Our target is small nuclear ribonucleoprotein G, from Bilateria: MSKAHPPELKNRFLVVKLNGGRHVQGILRGFDPFMNLVIDECVEMAPGGQQNNIGMVVIRGNSIIMLEALERV

Our starting binder is a nanobody: QVQLQESGGGLVQAGDSLRLSCTTSGSTSSILQIGWFRQAPGEEREFGASILSNGILLYADSVKGRFTISRDNAKNTVYLQMNSLKAEDTAVYYCAAGRRLLAIRADEFDYWGQGTQVTVSS

Structure prediction before any mutation:
């Protein structure tokens, strides 16, 4: 019997750091070979601590600097 | 085939820094990410960080802020800079390379180094 494996990154909660010091967070639903990401339940973290709920979005791969995988999902 | 060679491990004290290196060679055209796993005694290999072929960095939450991954393409080398080391960072550190984007499970990586021991004494 196979042992349980850690979850893959799909359906995990991510912080996505973007160009210009912006970042969003949400659940990774999919990606393509160009690193365009589909993020569900996406929240944009505005300067000053305001959070903007923007739903399901596509994040362009060329805007991404860094990803952090969190243990929420 | 792809070969990975780690270096830079050793014995250090808590609070110290250490930089690991992973040099790649061989037929690397299909490699889409290179990264670092670690394995403490009695544990499964745990994803730490990786750099994708397009330069995007991926970190596990457990190492964010203290570890930095970087790459020198001229030397075919990926580095893991480890700062503010703690006893809990003691593990064998493995370089791994994969043909898939956004892999974080050990079974998603295709090539492995032999590992380098990092021991942090308090």
């Amino acid at each position: 019997m196979s042992k349980a494996h850690p979850p893959e990154l799909k359906n995990r909660f991510l912080v996505v750091k973007l160009n210009g010091g912006r970042h969003v967070q949400g659940i990774l639903r999919g990606f393509d070979p160009f690193m365009n990401l589909v993020i569900d339940e996406c929240v944009e973290m505005a300067p000053g601590g305001q959070q903007n709920n923007i739903g399901m979005v596509v994040i362009r791969g060329n805007s991404i600097i860094m990803l952090e995988a969190l243990e929420r999902v | 085939q792809v070969q990975l060679q780690e270096s830079g491990g050793g014995l250090v004290q808590a609070g110290d820094s250490l930089r690991l290196s992973c040099t790649t060679s061989g037929s690397t055209s299909s490699i889409l990410q290179i990264g670092w796993f670690r394995q403490a005694p009695g544990e499964e290999r745990e994803f730490g960080a990786s750099i994708l072929s397009n330069g995007i960095l991926l970190y596990a939450d457990s190492v964010k802020g203290r570890f930095t991954i970087s790459r020198d393409n001229a030397k075919n080398t990926v580095y893991l800079q480890m700062n503010s080391l703690k006893a809990e960072d003691t593990a064998v550190y493995y370089c791994a390379a994969g043909r898939r984007l956004l892999a974080i499970r050990a079974d998603e990586f295709d090539y492995w180094g032999q590992g380098t021991q990092v021991t942090v004494s308090s």

The site takes in the target's N-terminal loop from His5 to Leu9, a patch around Phe31, Pro33 and Met35, and the stretch from Ile64 to Leu70, much of it β-strand. The nanobody's CDR2 runs along that strand, while its CDR3 reaches the patch and the loop. We number each chain sequentially, without an antibody scheme.

Every structure and binding outcome here is computed, and none is measured. Each round makes swaps in the binder and compares the result with the baseline, the best design so far.

We begin with p.Ile56Ser+p.Leu101Trp, and this variant is predicted to be a much weaker binder than the baseline. In CDR2, Ile56 lies against the target's Met35, Ile64 and Leu67. In CDR3, Leu101 covers the target's Phe31, Pro33 and Met35. The variant cannot be placed reliably, so lost hydrophobic surface from serine and crowding from tryptophan both remain possible causes.

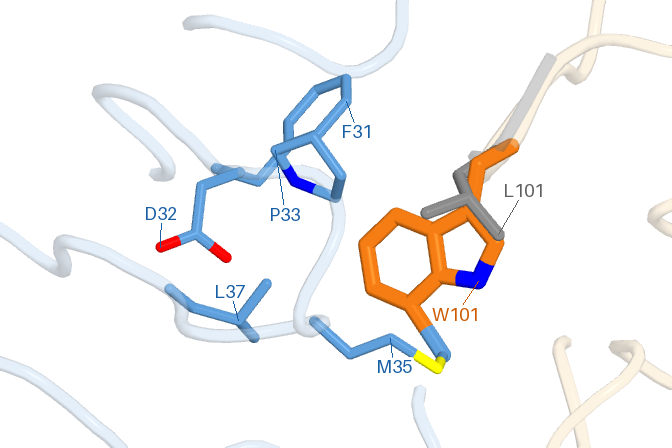
Here is p.Leu101Trp, with the old side chain gray, the new one orange, and target residues including Phe31, Pro33 and Met35 blue. These views use one predicted model apiece and draw its polar contacts as dashes; a bond that most other predictions lack is treated as absent in the text.

With p.Arg105Leu, predicted binding is preserved. The CDR3 arginine lies along the target's His5 through Glu8, and leucine keeps all of that but His5. The positive charge therefore seems dispensable, even beside a glutamate. With nothing gained, we keep arginine.

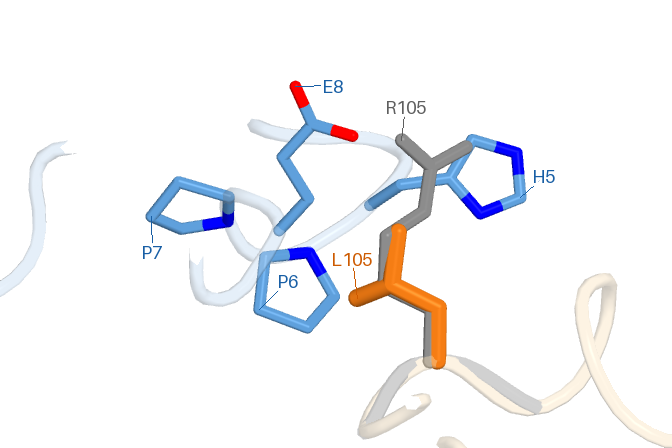
This is p.Arg105Leu beside the target's His5, Pro6, Pro7 and Glu8.

For p.Leu52Phe+p.Leu102His, modelled affinity falls far below the baseline. Leu52 in CDR2 touches the target's Met35, and Leu102 in CDR3 nestles among the target's Leu9, Phe31 and Met35. No dependable complex emerges. A polar histidine may suit that oily pocket poorly, but we cannot separate its effect from the phenylalanine's.

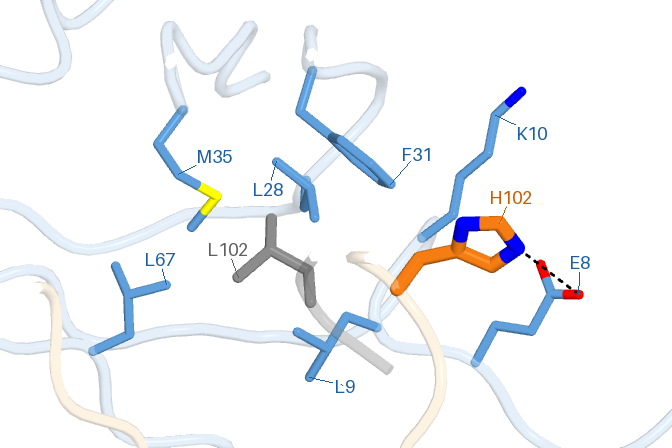
We see p.Leu102His near the target's Leu9, Phe31, Met35 and Leu67.

The binder carrying p.Tyr59Asp+p.Leu102Ile shows a large predicted loss of affinity. Tyr59 in CDR2 rests on the target's Met66 and forms backbone hydrogen bonds with its Leu67 and Ala69. The variant's placement is uncertain. Aspartate might repel the target's nearby Glu68, or isoleucine might fit the Leu102 pocket less well.

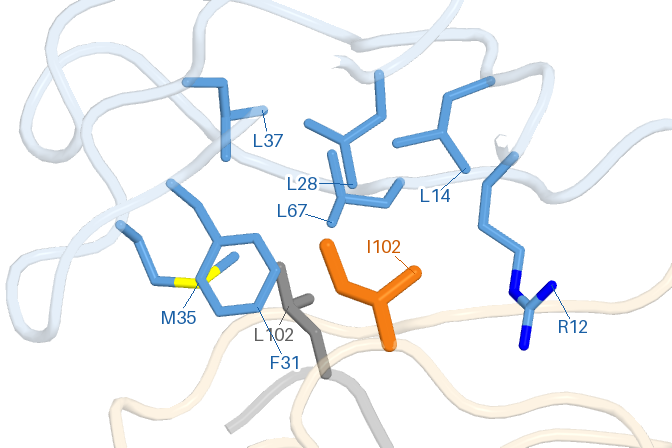
Here p.Leu102Ile appears with the target's Phe31, Met35, Leu37 and Leu67.

Modelling suggests that with p.Asp107Gly the binder loses affinity. The CDR3 aspartate hydrogen-bonds to the target's His5, whereas glycine makes no lasting contact. Losing that bond is a plausible cause, and glycine may also loosen the loop.

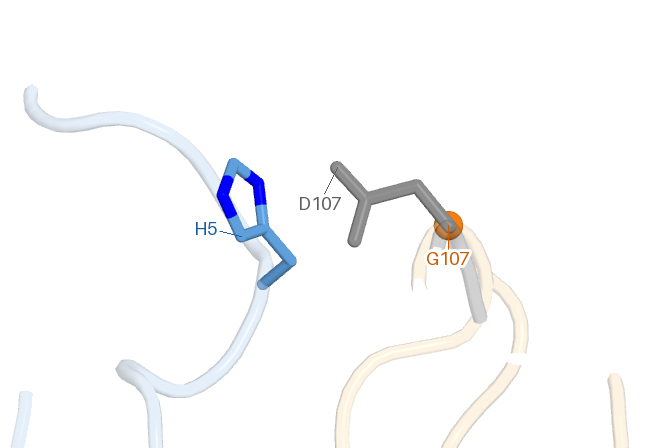
This view shows p.Asp107Gly and the target's His5.

The p.Tyr59Trp+p.Leu101Met variant is expected to bind far more weakly than the baseline. It puts a larger ring where tyrosine meets the target's Met66, and a more flexible chain where leucine meets the target's Pro33 patch. Both swaps keep hydrophobic character, yet no trustworthy arrangement results, so contacts cannot tell us why.

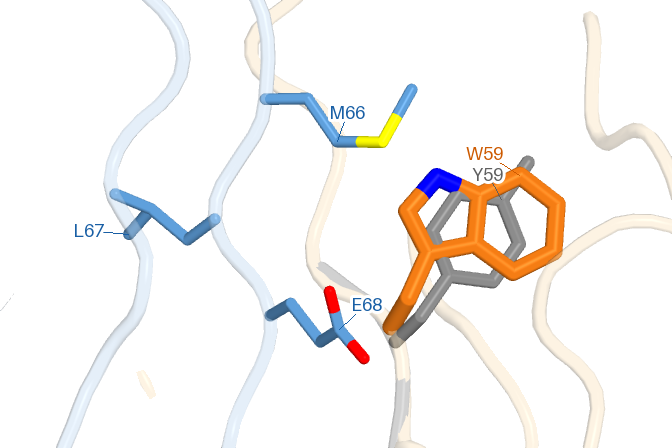
We see p.Tyr59Trp beside the target's Met66, Leu67 and Glu68.

With p.Leu57Ala+p.Leu101Met, computed binding is greatly diminished. Leu57 in CDR2 pairs its backbone with the target's Ile65 and Leu67 and lays its side chain on Met66. Alanine would give up most of that side-chain surface, although the variant has no reliable model. Methionine at 101 is shared with the previous round, but is never tested alone.

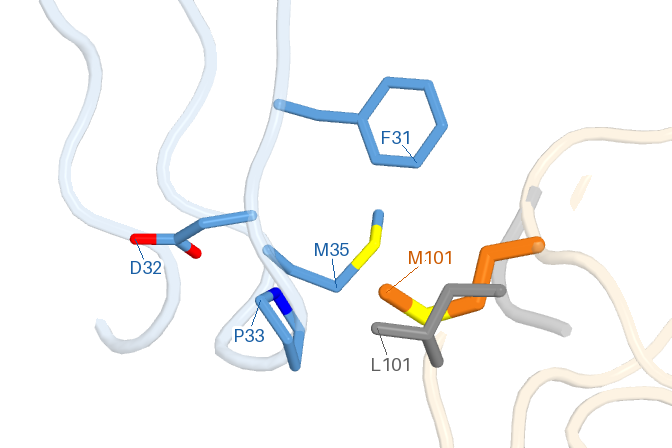
Here is p.Leu101Met near the target's Phe31, Asp32, Pro33 and Met35.

For p.Leu52Gln+p.Tyr59Asn, predicted affinity rises, and this becomes our baseline. Gln52 only grazes the target's Met35. Asn59 gives up the contact with the target's Met66 but keeps the backbone bonds to Leu67 and Ala69, so the aromatic ring appears unnecessary.

Elsewhere, the binder's Leu102 gains the target's Leu67, and its Ile104 gains the target's Arg12. The binder's framework Asp61 no longer sits close to the like charge of the target's Glu68, though Arg105 loses the target's Glu8. A better overall seating may explain the gain, which belongs to the pair of swaps.

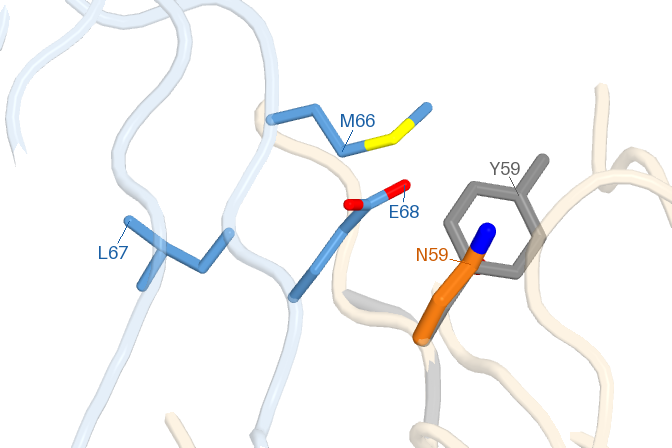
This is p.Tyr59Asn alongside the target's Met66, Leu67 and Glu68.

Against this new baseline, the binder carrying p.Leu101Tyr shows a predicted loss of affinity. Leucine here touches the target's Pro33 and Met35, and so does tyrosine. The contacts do not explain the drop, though a rigid ring may be an awkward fit.

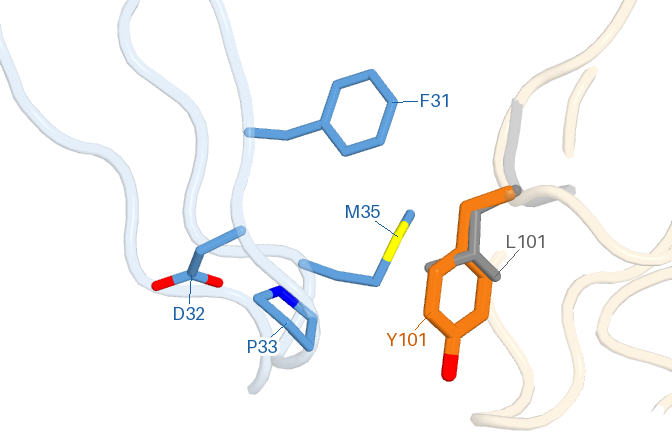
We see p.Leu101Tyr by the target's Phe31, Pro33 and Met35.

Modelling suggests that p.Leu58Val+p.Leu102Ile costs the binder affinity. Leu58 in CDR2 spans the target's Leu9 and Leu67, while the shorter valine reaches only Leu67. Ile102 keeps leucine's partners, and the binder's Gln52 settles against the target's Met35. The lost reach is the visible suspect, but isoleucine's different branching could also matter.

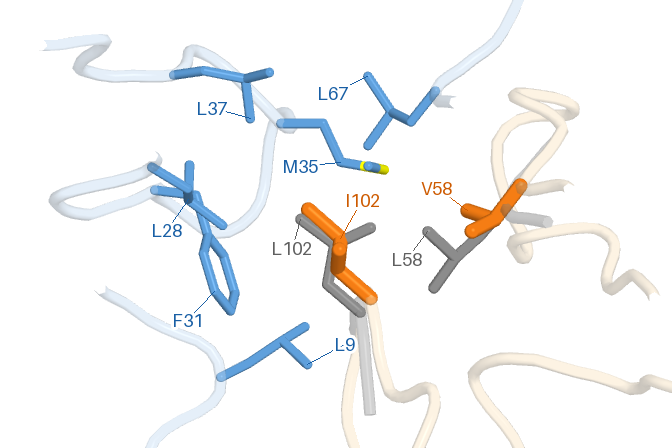
Here p.Leu58Val+p.Leu102Ile appears among the target's Leu9, Phe31, Met35 and Leu67.

The p.Gln33Glu+p.Asp107Glu variant is a stronger predicted binder, and we carry both swaps forward. The binder's position 33, in CDR1, makes no stable target contact before or after. Asp107 has by now lost its hold on the target's His5, and the longer glutamate just brushes that residue. The binder's Arg105 also regains the target's Glu8. Extra reach may help, but these small changes do not settle which swap matters.

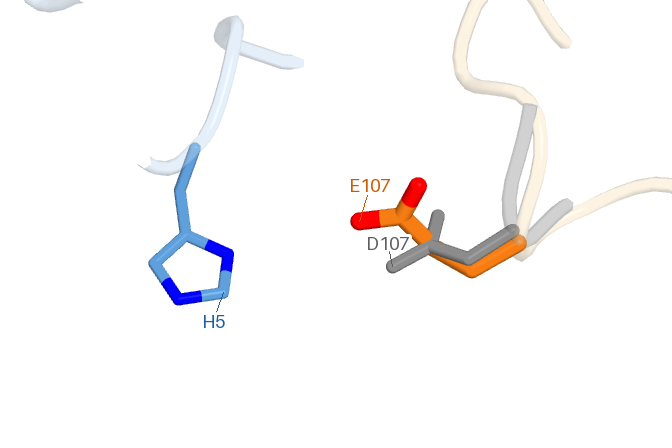
This view shows p.Asp107Glu with the target's His5.

With p.Asn54Val+p.Leu57Val, modelled binding is diminished. Asn54 in CDR2 skims the target's Phe34 and Met35, and valine skims only Met35. Val57 keeps the backbone bonds to the target's Ile65 and Leu67 and the contact with Met66. So little changes that the contacts leave this loss largely unexplained.

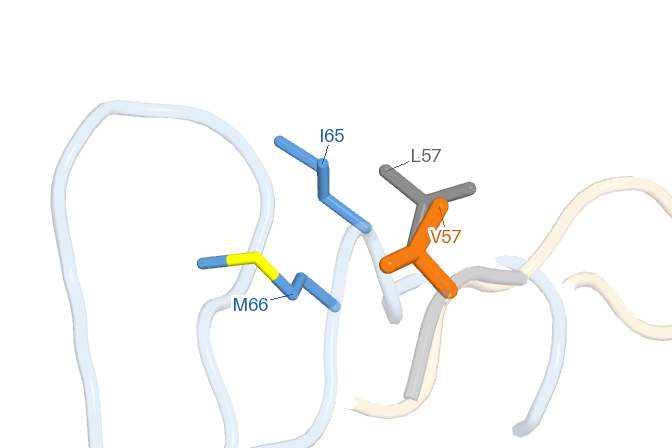
We see p.Leu57Val next to the target's Ile65 and Met66.

We return to p.Leu101Tyr on the current baseline, and computed affinity decreases sharply. Leucine still touches the target's Pro33 and Met35, but the tyrosine variant can no longer be positioned with confidence. The same single swap has now fared poorly in two backgrounds, which suggests the ring itself is unsuitable.

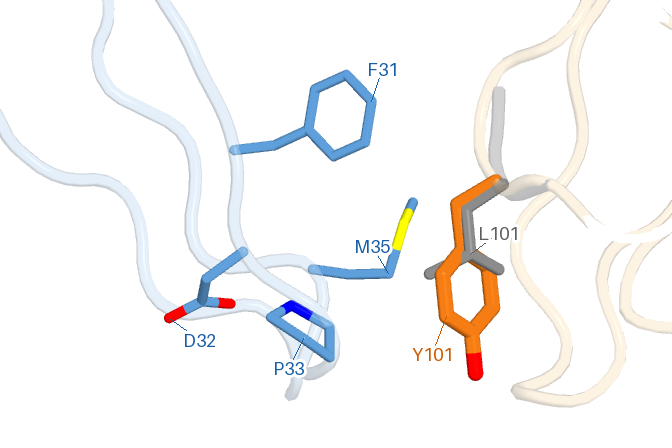
Here the p.Leu101Tyr variant is laid onto the earlier design's pose, near the target's Phe31, Pro33 and Met35.

The binder carrying p.Ile104Met+p.Arg105Tyr shows a predicted loss of affinity. Ile104 in CDR3 meets the target's Glu8, Leu9 and Arg12, and methionine trades Glu8 for Ala69. Tyr105 keeps the target's Glu8, gains His5 and hydrogen-bonds to Arg12, but leaves Pro6 and Pro7. The new contacts may not make up for that lost cover on the N-terminal loop.

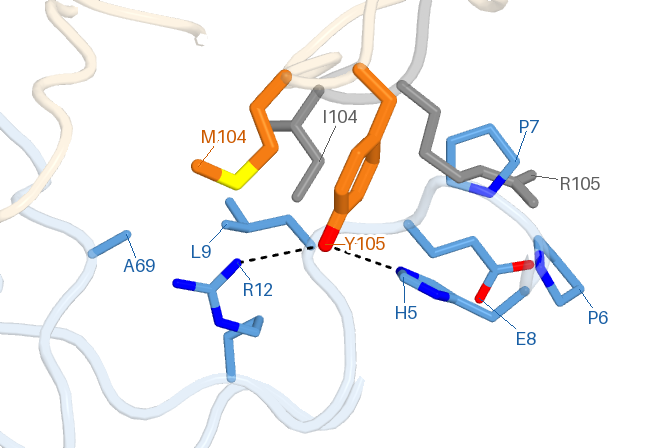
This is p.Ile104Met+p.Arg105Tyr with the target's His5 through Leu9, Arg12 and Ala69.

Modelling suggests that with p.Leu58Tyr+p.Asn59Thr the binder loses a great deal of affinity. Tyr58 keeps the target's Leu9 and Leu67 and adds Ala69, while Thr59 retains its backbone bonds. However, the binder shifts on the target, and its Asp61 loses a backbone bond to the target's Ala69. The larger ring may be prying the strands apart, though threonine could contribute.

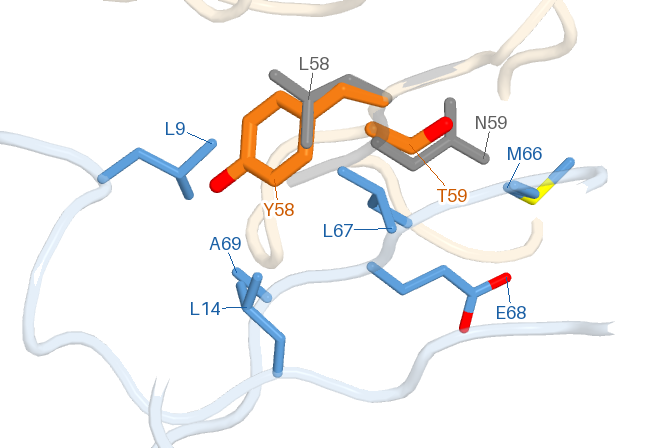
We see p.Leu58Tyr+p.Asn59Thr by the target's Leu9 and Met66 through Ala69.

The p.Leu101Gln variant is predicted to be a stronger binder, and it becomes the baseline. Leucine touches the target's Pro33 and Met35. Glutamine lets go of Met35, stays against Pro33 and hydrogen-bonds to that proline's backbone, while the binder's Gln52 takes up contact with Met35. An amide can donate a bond to a backbone carbonyl, which leucine cannot, and that probably explains this single swap's gain.

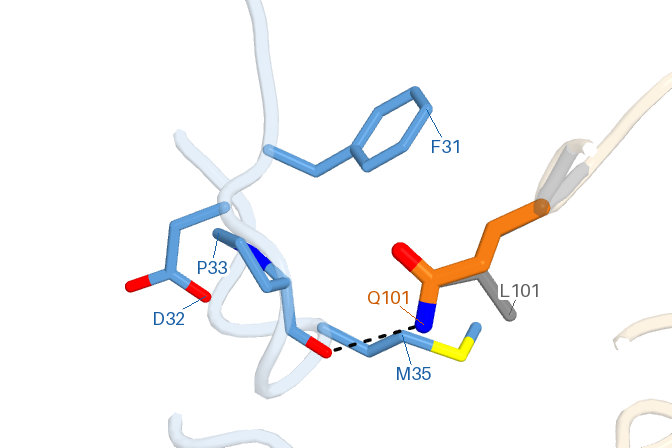
Here is p.Leu101Gln beside the target's Phe31, Asp32, Pro33 and Met35.

With p.Ile56Phe+p.Ile104Trp, expected binding is severely diminished. Ile56 sits against the target's Met35 and Ile64, and Ile104 against the target's Glu8, Leu9 and Arg12. The variant yields no credible complex. Either aromatic ring could be too large for a space that isoleucine fills.

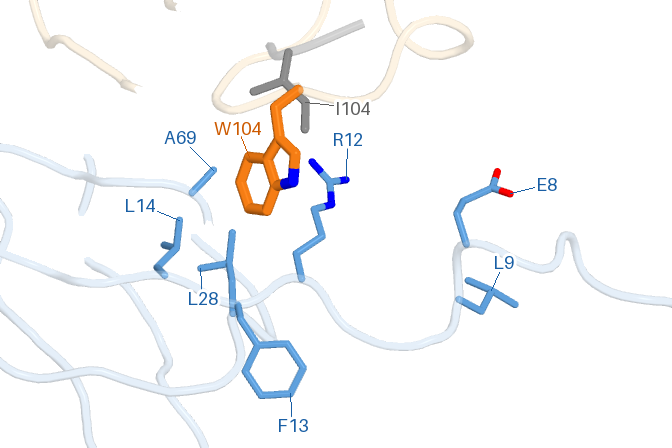
This view shows p.Ile104Trp near the target's Glu8, Leu9 and Arg12.

For p.Asn54Tyr+p.Leu102Tyr, predicted affinity drops far below the baseline. Tyr54 leans on the target's Met35, as the binder's Gln101 now does too. Tyr102 keeps leucine's partners on the target, Leu9, Phe31, Met35 and Leu67, adds Leu37, and hydrogen-bonds to the Met35 backbone. These richer contacts do not explain the loss, though fitting in the rings may strain the interface.

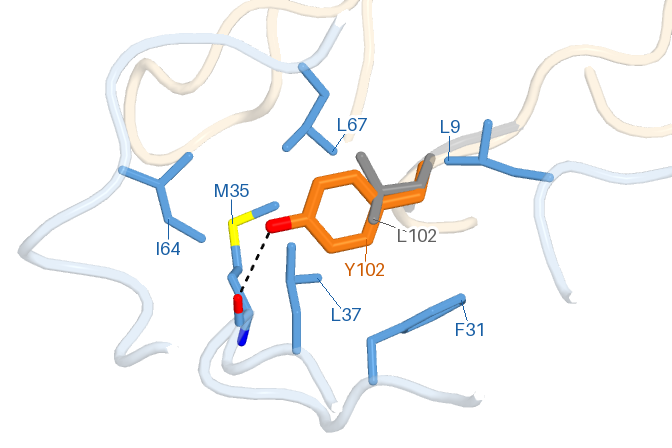
We see p.Leu102Tyr among the target's Leu9, Phe31, Met35, Leu37 and Leu67.

The binder carrying p.Gly55Arg shows a large loss of modelled affinity. Glycine in CDR2 lightly touches the target's Ile65, whereas arginine lies on the target's Met35 and Ile64 and hydrogen-bonds to the Gly61 backbone. The binder's Ile56 leaves Met35 and Ile64 and takes up the target's Ile65, Met66 and Leu67, while the binder's Leu57 loses its bond to Ile65. The strand pairing appears to slip out of register, perhaps because this turn needs glycine's small size or flexibility.

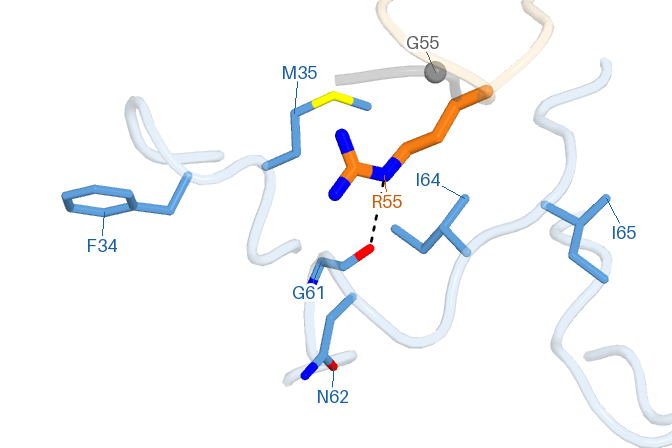
Here p.Gly55Arg appears with the target's Met35, Gly61, Ile64 and Ile65.

Our best design carries p.Gln33Glu+p.Leu52Gln+p.Tyr59Asn+p.Leu101Gln+p.Asp107Glu. Its interface is modelled with confidence, and it is predicted to bind far better than the starting nanobody.

Its sequence is: QVQLQESGGGLVQAGDSLRLSCTTSGSTSSILEIGWFRQAPGEEREFGASIQSNGILLNADSVKGRFTISRDNAKNTVYLQMNSLKAEDTAVYYCAAGRRQLAIRAEEFDYWGQGTQVTVSS

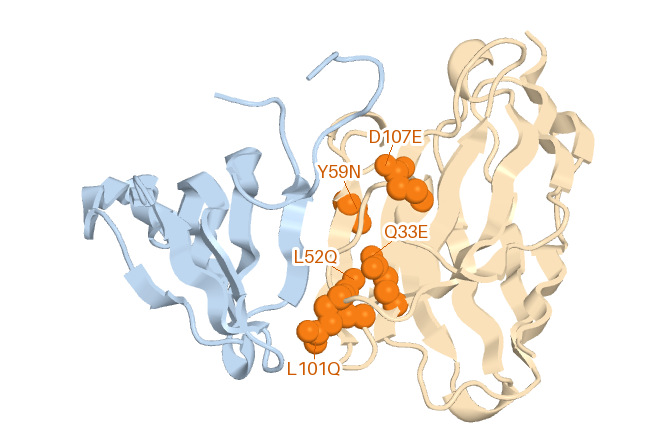
This is the whole final complex, with the target pale blue, the binder pale orange, and side chains that differ from the start as orange spheres.

So what does this target want? The predictions favor a CDR2 that pairs in register with the target's strand, with the binder's Leu57, Asn59 and framework Asp61 making backbone bonds to the target's Ile65, Leu67 and Ala69. They favor keeping glycine at binder position 55, and they accept neutral amides at 52 and 59, which help as a pair.

Around that strand, they favor medium-sized aliphatic side chains on the binder. Ile56 meets the target's Met35 and Ile64, Leu57 covers its Met66, and Leu58 bridges its Leu9 and Leu67. In CDR3, Leu102 fills the pocket formed by the target's Leu9, Phe31, Met35 and Leu67, and Ile104 lies against the target's Glu8, Leu9 and Arg12.

At the edges, they favor glutamine at binder position 101, bonding to the target's Pro33 backbone. They also favor glutamate at 107, which arrives together with the binder's Glu33 and hydrogen-bonds to the target's His5 in the final model. Position 105 can be arginine or leucine.

The predictions argue most directly against tyrosine at 101, arginine at 55 and glycine at 107. They also discourage shrinking the aliphatic core or enlarging it with aromatic rings, although that evidence comes from paired swaps. Extra contacts alone do not earn a better prediction here, especially when they disturb the strand pairing.